Designing an antibody against a Nonomuraea helix-turn-helix protein

Our target is a helix-turn-helix domain-containing protein from Nonomuraea. The site spans helices and neighbouring loops, where charged side chains surround a few hydrophobic ones.

Here is the target: MKSSPKVDGRQQQDDHLPLLLTIPQVAKELGLKSRDAVYDRIRSGQLRAVDVAGPGSTRTLLRVPADSLRDYIRACPEVHNP

And here is the starting antibody Fv: VH: QVQLQESGPGLVKPSETLSLTCTVSGGSISISGYDWGWIRQPPGKGLEWIGSILGSEFLLYNPSLKSRVTISVDTSKNQFSLKMNSMTAADTAVYYCAREGNIFDEGEDGKLYIYLDYWGQGTLVTVSS VL: QSALTQPPSVSGAPGQRVAISCTGSSALIEGGSGVHWYQQLPRTAPKLLIYGNSKRPSGVPDRFSGSQSGTSASLVITGLQPEDEADYFCQSFDDTGEVSVFGTGTKVTVL

Structure prediction before any mutation:
Amino acid sequence: MKSSPKVDGRQQQDDHLPLLLTIPQVAKELGLKSRDAVYDRIRSGQLRAVDVAGPGSTRTLLRVPADSLRDYIRACPEVHNP
Amino acid sequence: QVQLQESGPGLVKPSETLSLTCTVSGGSISISGYDWGWIRQPPGKGLEWIGSILGSEFLLYNPSLKSRVTISVDTSKNQFSLKMNSMTAADTAVYYCAREGNIFDEGEDGKLYIYLDYWGQGTLVTVSS
Amino acid sequence: QSALTQPPSVSGAPGQRVAISCTGSSALIEGGSGVHWYQQLPRTAPKLLIYGNSKRPSGVPDRFSGSQSGTSASLVITGLQPEDEADYFCQSFDDTGEVSVFGTGTKVTVL
């Protein structure tokens, strides 16, 4: 049985993200200028990616879970004194 | 200005491995925002994308060719290369290397455009028994 | 897998207008990396003509224009000139950004 998530009034700003994002969608959401910038972050472990192709598929189908974006943003240093 | 030139053998025997190199001049292969691709065109026919290598060295391959294709980069020589195993007569084609630009259209809808802005002159590879 | 379909040929007299269609799946035309167009003159490499559906690189005359609506894209040549006789290909990376597809190609003949 899954526990219900706690709800507060700020969650609705994040609810419009798809559960799984394509590489171009990640670039757009993070303000990155290229696919390669996203792949760099996947290779370094800053972003997690999954292959959602079925077991019989000959094609890799990379996606980034929305929680990975949220974790990435949370790990960014805050700037207090710009 | 950036230029690309393919080099390699023009004749390959059936079942052998094709090996081609693309030399980039007038700019660095490591330049941010650009990726590097291989495309082929059988004589009198259309264009087929083979694969791309990104600046991070991440590799993308045409799913129909993935099992036979390896793309690599040598940044010290400003080159990237294609290897294709198990060549057959159906692989006879002109092979092109190309640079792939990436640009967000921030004024429209933030769409990422990926397109081939510079092409090599092409090299004919014939697979003949 | 996915295809981008173009008419095999179109023709026009000098000064006339021709249009080349490129049709495909929603994943390629609407959701992909934009529709891009390449001109291939006889026995030469392709050259970028239009990118991002409608944008012209520097050096491409304004008689070439592109557009996209629904699952169709179009390249229009106005003021057709003899040097426009070539093969034209559309292309997109699909909505994953990881697979590139070229159109079937169109030969433009100037009468």

Binder residues carry H: for the heavy chain or L: for the light, and target residues have no prefix. Numbering runs sequentially along each chain. Every structure and outcome comes from computer prediction, not measurement. Each trial edits the best design so far, the template, and is compared with it.

1. If H:Phe104 to Arg and L:Gly97 to Phe are tested, they should come out ahead of the template. In CDR-H3, the phenylalanine rested against Ala27, Lys28 and Lys33. The arginine hydrogen-bonds to the backbone of Gly31 and Leu32, plausibly a good use of its hydrogen-bond donors. In CDR-L3, position 97 gives up its backbone bond to Arg35, and the pose shifts. Neither edit can claim sole credit, and we keep both.

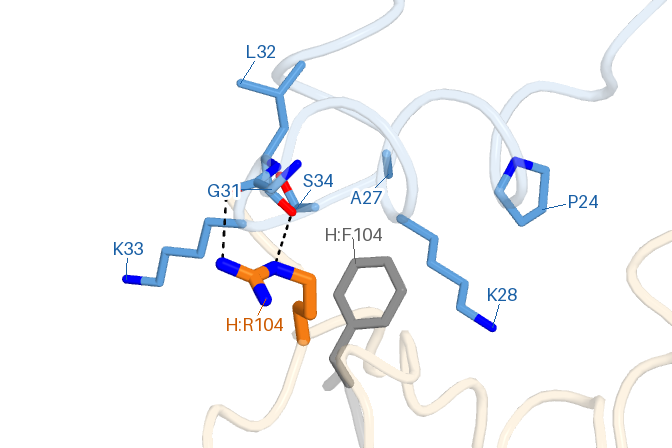
H:Phe104 to Arg near Gly31, Leu32 and Lys33, with the old side chain gray, the new orange and the target blue. Dashes in these pictures mark polar contacts in a single prediction; some don't hold up in repeat predictions, and the text doesn't count them.

2. Once H:Gly55 to Leu and L:Thr96 to Asp are made, the predicted interaction is undermined. Both positions only grazed the target. Now the leucine's backbone, in CDR-H2, bonds to Asp36, and the aspartate forms a salt bridge with Arg63. But the binder moves and H:Leu54 leaves Arg35, so the new bonds may not repay what is lost.

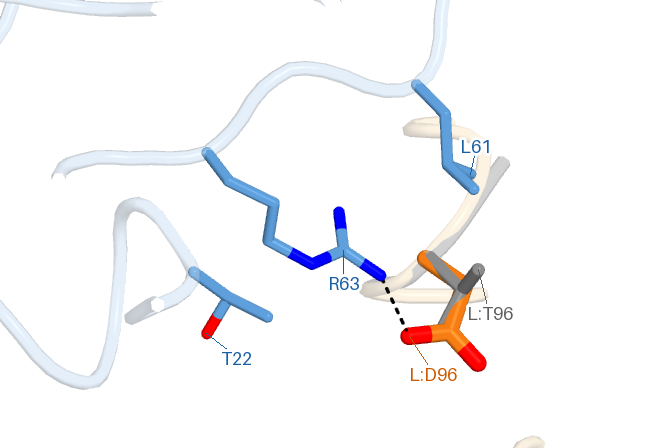
L:Thr96 to Asp near Thr22 and Arg63, with the old binder overlaid on the new pose.

3. With H:Ile114 to Val, the binder likely ranks below the template. Both side chains lie against Arg35, so the contacts offer no clear explanation. Perhaps valine, a carbon smaller, covers the arginine less well.

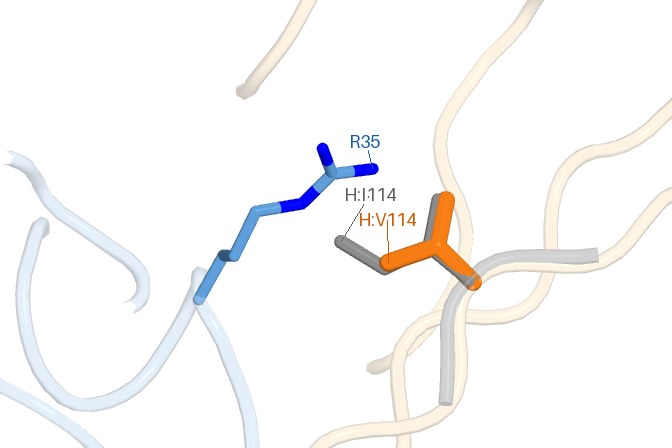
H:Ile114 to Val beside Arg35.

4. The predicted consequence of H:Leu54 to Gly and H:Arg104 to Gln is greatly weakened binding. No reliable pose emerges. The leucine sat against Arg35 and Tyr39, which glycine has no side chain to do, and glutamine lacks arginine's reach and charge. Either loss could matter.

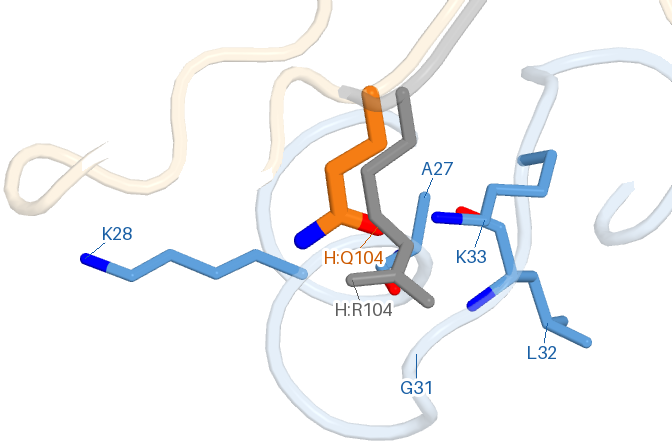
H:Arg104 to Gln near Gly31, Leu32 and Lys33.

5. Under H:Ile29 to Gly and H:Gly55 to Leu, the computed affinity moves upward. Position 29, in CDR-H1, has no lasting target contact either way. The leucine now nestles against Asp36 and Arg43, its backbone bonding to Arg43, while H:Asn102 gains bonds to Asp36. The same leucine fared worse in trial 2, so its value seems to depend on the accompanying edit. Both edits join the template.

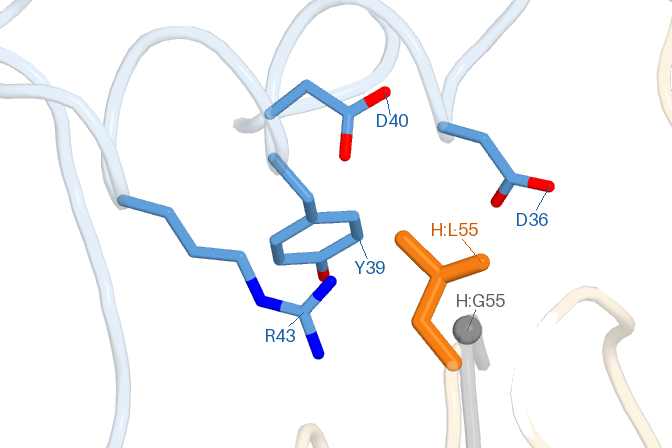
H:Gly55 to Leu near Asp36 and Arg43.

6. With H:Leu55 to Tyr and H:Tyr61 to Phe, the modelled hold on the target loosens sharply. The tyrosine at 55 touches Asp36 but abandons Arg43, perhaps because a ring fits poorly there. Position 61, stripped of its hydroxyl, no longer rests on Arg59.

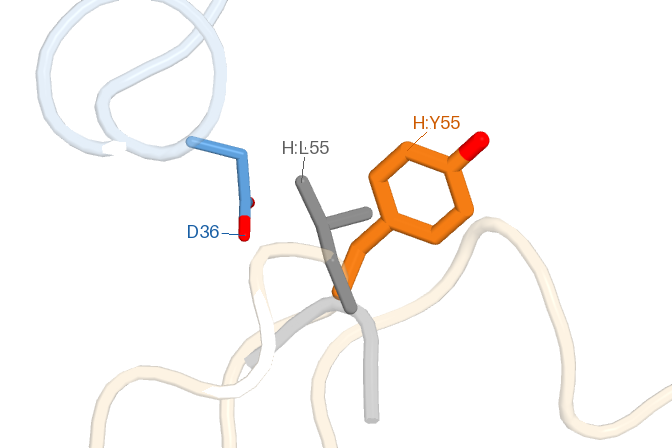
H:Leu55 to Tyr beside Asp36, with the old binder overlaid on the new pose.

7. If H:Asn102 to Ala and L:Gly32 to Phe are tested, they should finish far behind the template. The asparagine bonded to Asp36 and the Arg35 backbone, whereas alanine merely brushes the site. In CDR-L1, the phenylalanine adds packing on Pro24, Gln25 and Lys28, which apparently cannot make up for those polar contacts.

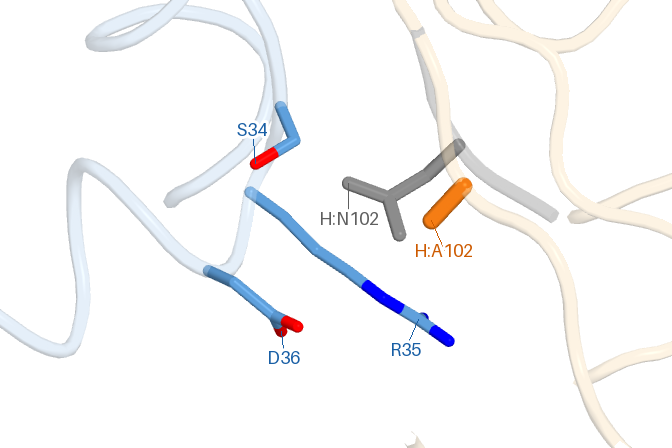
H:Asn102 to Ala near Ser34, Arg35 and Asp36.

8. Once H:Glu57 to Asp and L:Thr96 to Gly are made, the predicted interaction is severely undermined. Aspartate keeps the charge but loses the salt bridge to Arg43, probably for want of length. H:Leu55 and H:Phe58 also come off Arg43. The glycine gains a backbone bond to Arg63, and we cannot separate its effect.

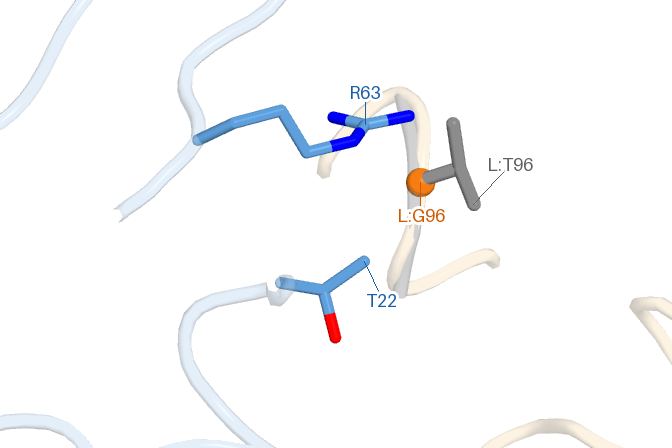
L:Thr96 to Gly near Thr22 and Arg63, with the old binder overlaid on the new pose.

9. With H:Leu55 to Tyr and H:Phe58 to Trp, the binder likely ranks far below the template. The tryptophan keeps Tyr39 and Leu62 but trades Arg43 for Ile42. Tyrosine again leaves Arg43, and the H:Glu57 salt bridge breaks. As in trials 6 and 8, losing Arg43 contacts accompanies a large setback.

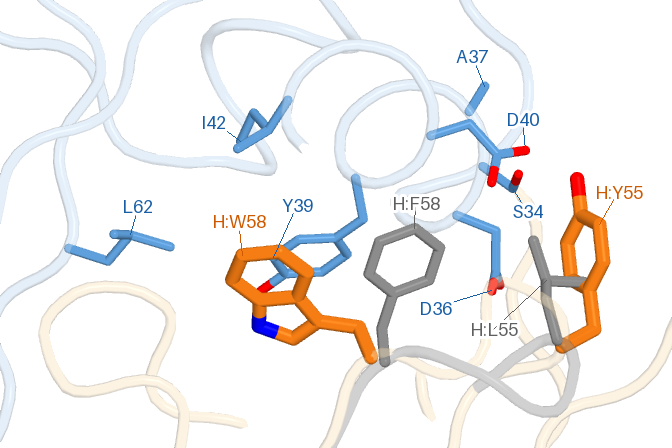
H:Leu55 to Tyr and H:Phe58 to Trp near Asp36, Tyr39, Ile42 and Leu62, with the old binder overlaid on the new pose.

10. The expected consequence of H:Arg104 to Trp is weakened binding. The arginine's bonds to the Gly31 to Lys33 backbone vanish, and the tryptophan finds no stable contact. This lone edit suggests that the loop prefers a flexible, charged donor to a bulky ring.

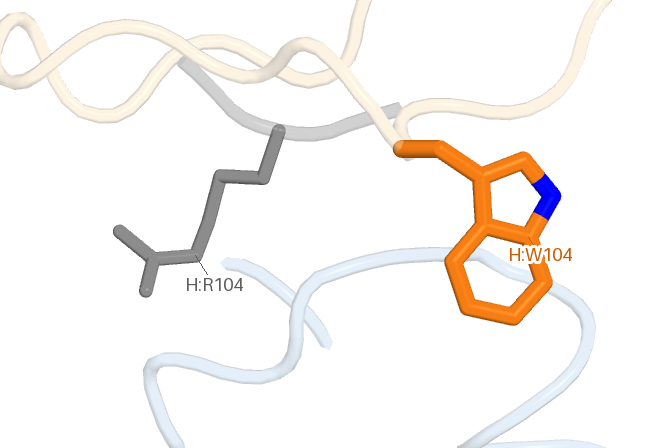
H:Arg104 to Trp, with the old binder overlaid on the new pose and no target residue close enough to draw.

11. Under H:Leu54 to Trp and H:Leu55 to Ala, the computed affinity moves steeply downward. These leucines covered Arg35, Asp36, Tyr39 and Arg43. With one enlarged and the other trimmed, there is no trustworthy pose, so a poor fit against this helix is only an inference.

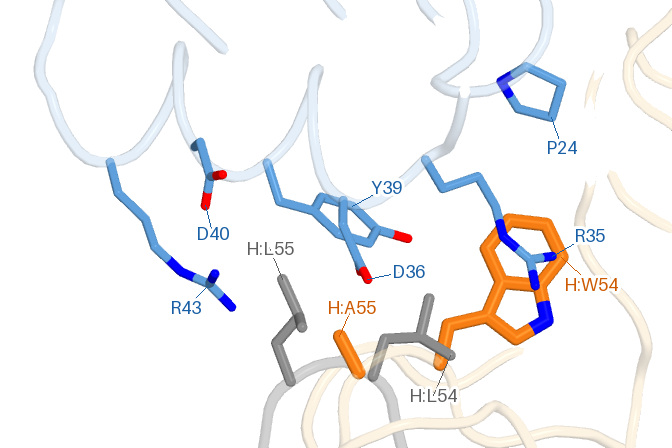
H:Leu54 to Trp and H:Leu55 to Ala near Arg35, Asp36, Tyr39 and Arg43.

12. With H:Asn102 to Asp and L:Glu98 to Leu, the modelled hold loosens. Aspartate drops away from Arg35 and Asp36. Like alanine, it lacks the amide donor, and Asp36 may also repel it. The leucine exchanges a salt bridge with Arg63 for packing on Leu62, and the binder repositions.

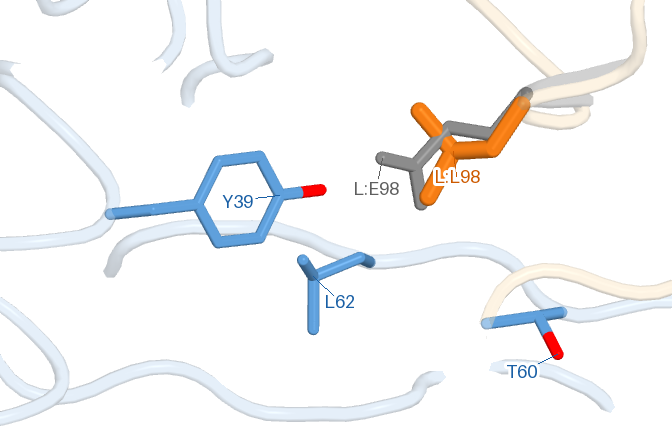
L:Glu98 to Leu near Tyr39 and Leu62, with the old binder overlaid on the new pose.

13. If H:Leu54 to Trp and H:Arg104 to Ser are tested, they should trail the template by a wide margin. The tryptophan keeps Arg35 but swaps Tyr39 for Pro24. Serine touches Lys33 without the backbone bonds, presumably being too short, and H:Leu55 slips off Arg43.

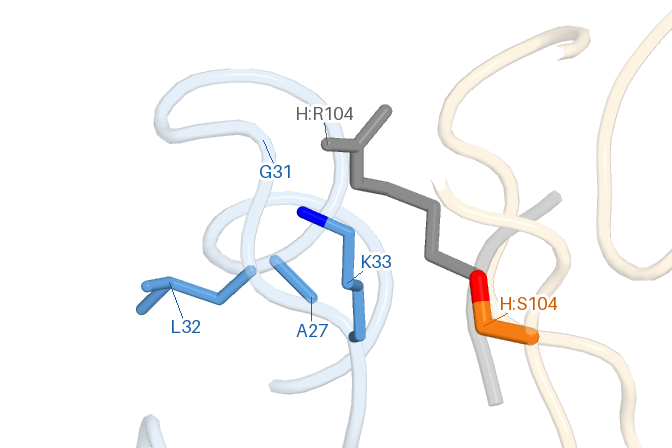
H:Arg104 to Ser near Gly31, Leu32 and Lys33.

14. Once L:Asp95 to His is made, the predicted interaction is strengthened. The histidine stays on Pro24, yet the salt bridge to Lys28 and backbone bond to Thr22 disappear, so local contacts do not explain the gain. It may come from closer packing elsewhere: H:Glu57 on Arg43, H:Asn102 on Asp36 and H:Arg104 on Ala27. We keep this edit.

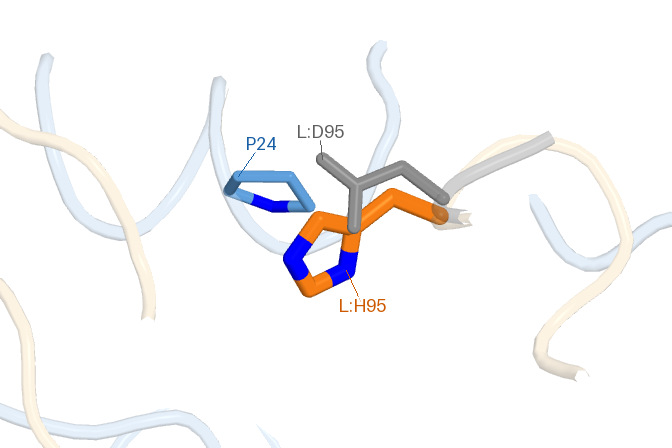
L:Asp95 to His beside Pro24.

15. With H:Glu57 to Arg and H:Ile103 to Tyr, the binder likely ranks far beneath the template. No dependable pose is found. The isoleucine only skimmed Lys33 and Ser34, while the glutamate paired with Arg43. Charge repulsion is a reasonable suspect, though the tyrosine may contribute.

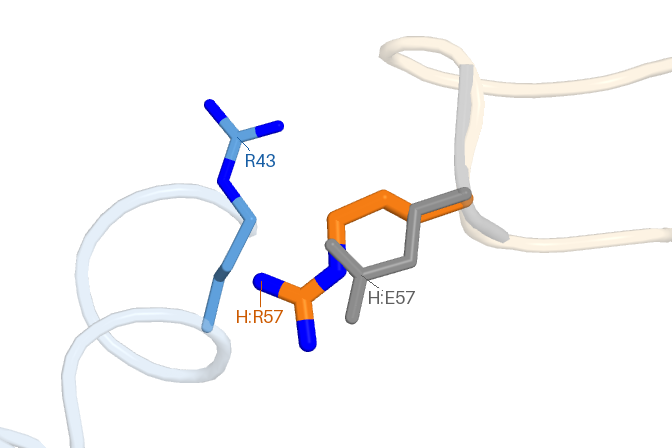
H:Glu57 to Arg near Arg43, with the variant overlaid on the earlier pose.

The best design comes from trial 14 and carries H:Ile29 to Gly, H:Gly55 to Leu, H:Phe104 to Arg, L:Asp95 to His and L:Gly97 to Phe. It is predicted to bind far better than the start, with moderate confidence in its interface.

Here is its sequence: VH: QVQLQESGPGLVKPSETLSLTCTVSGGSGSISGYDWGWIRQPPGKGLEWIGSILLSEFLLYNPSLKSRVTISVDTSKNQFSLKMNSMTAADTAVYYCAREGNIRDEGEDGKLYIYLDYWGQGTLVTVSS VL: QSALTQPPSVSGAPGQRVAISCTGSSALIEGGSGVHWYQQLPRTAPKLLIYGNSKRPSGVPDRFSGSQSGTSASLVITGLQPEDEADYFCQSFDHTFEVSVFGTGTKVTVL

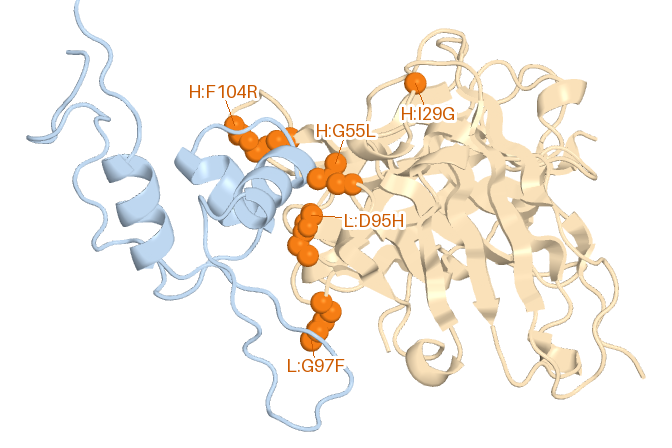
The final complex, with the target pale blue, the binder pale orange and changed side chains as orange spheres.

So what does this target want? The predictions favor a grip on the helix bearing Arg35, Asp36, Tyr39 and Arg43. That means leucine-sized side chains at H:54 and H:55, phenylalanine at H:58, and a long acid at H:57 for Arg43. They favor a neutral amide at H:102 for Asp36, isoleucine at H:114 against Arg35, and arginine at H:104 for the neighbouring loop's backbone. H:Asp35 and H:Glu100 pair with Arg35 but go untested, and histidine is preferred to aspartate at L:95.

The predictions discourage large rings at H:54, H:55 and H:104, a shortened or reversed charge at H:57, and new peripheral contacts gained while central ones are lost. Since most edits come in pairs, the firmest single-position evidence is at H:104, H:114 and L:95.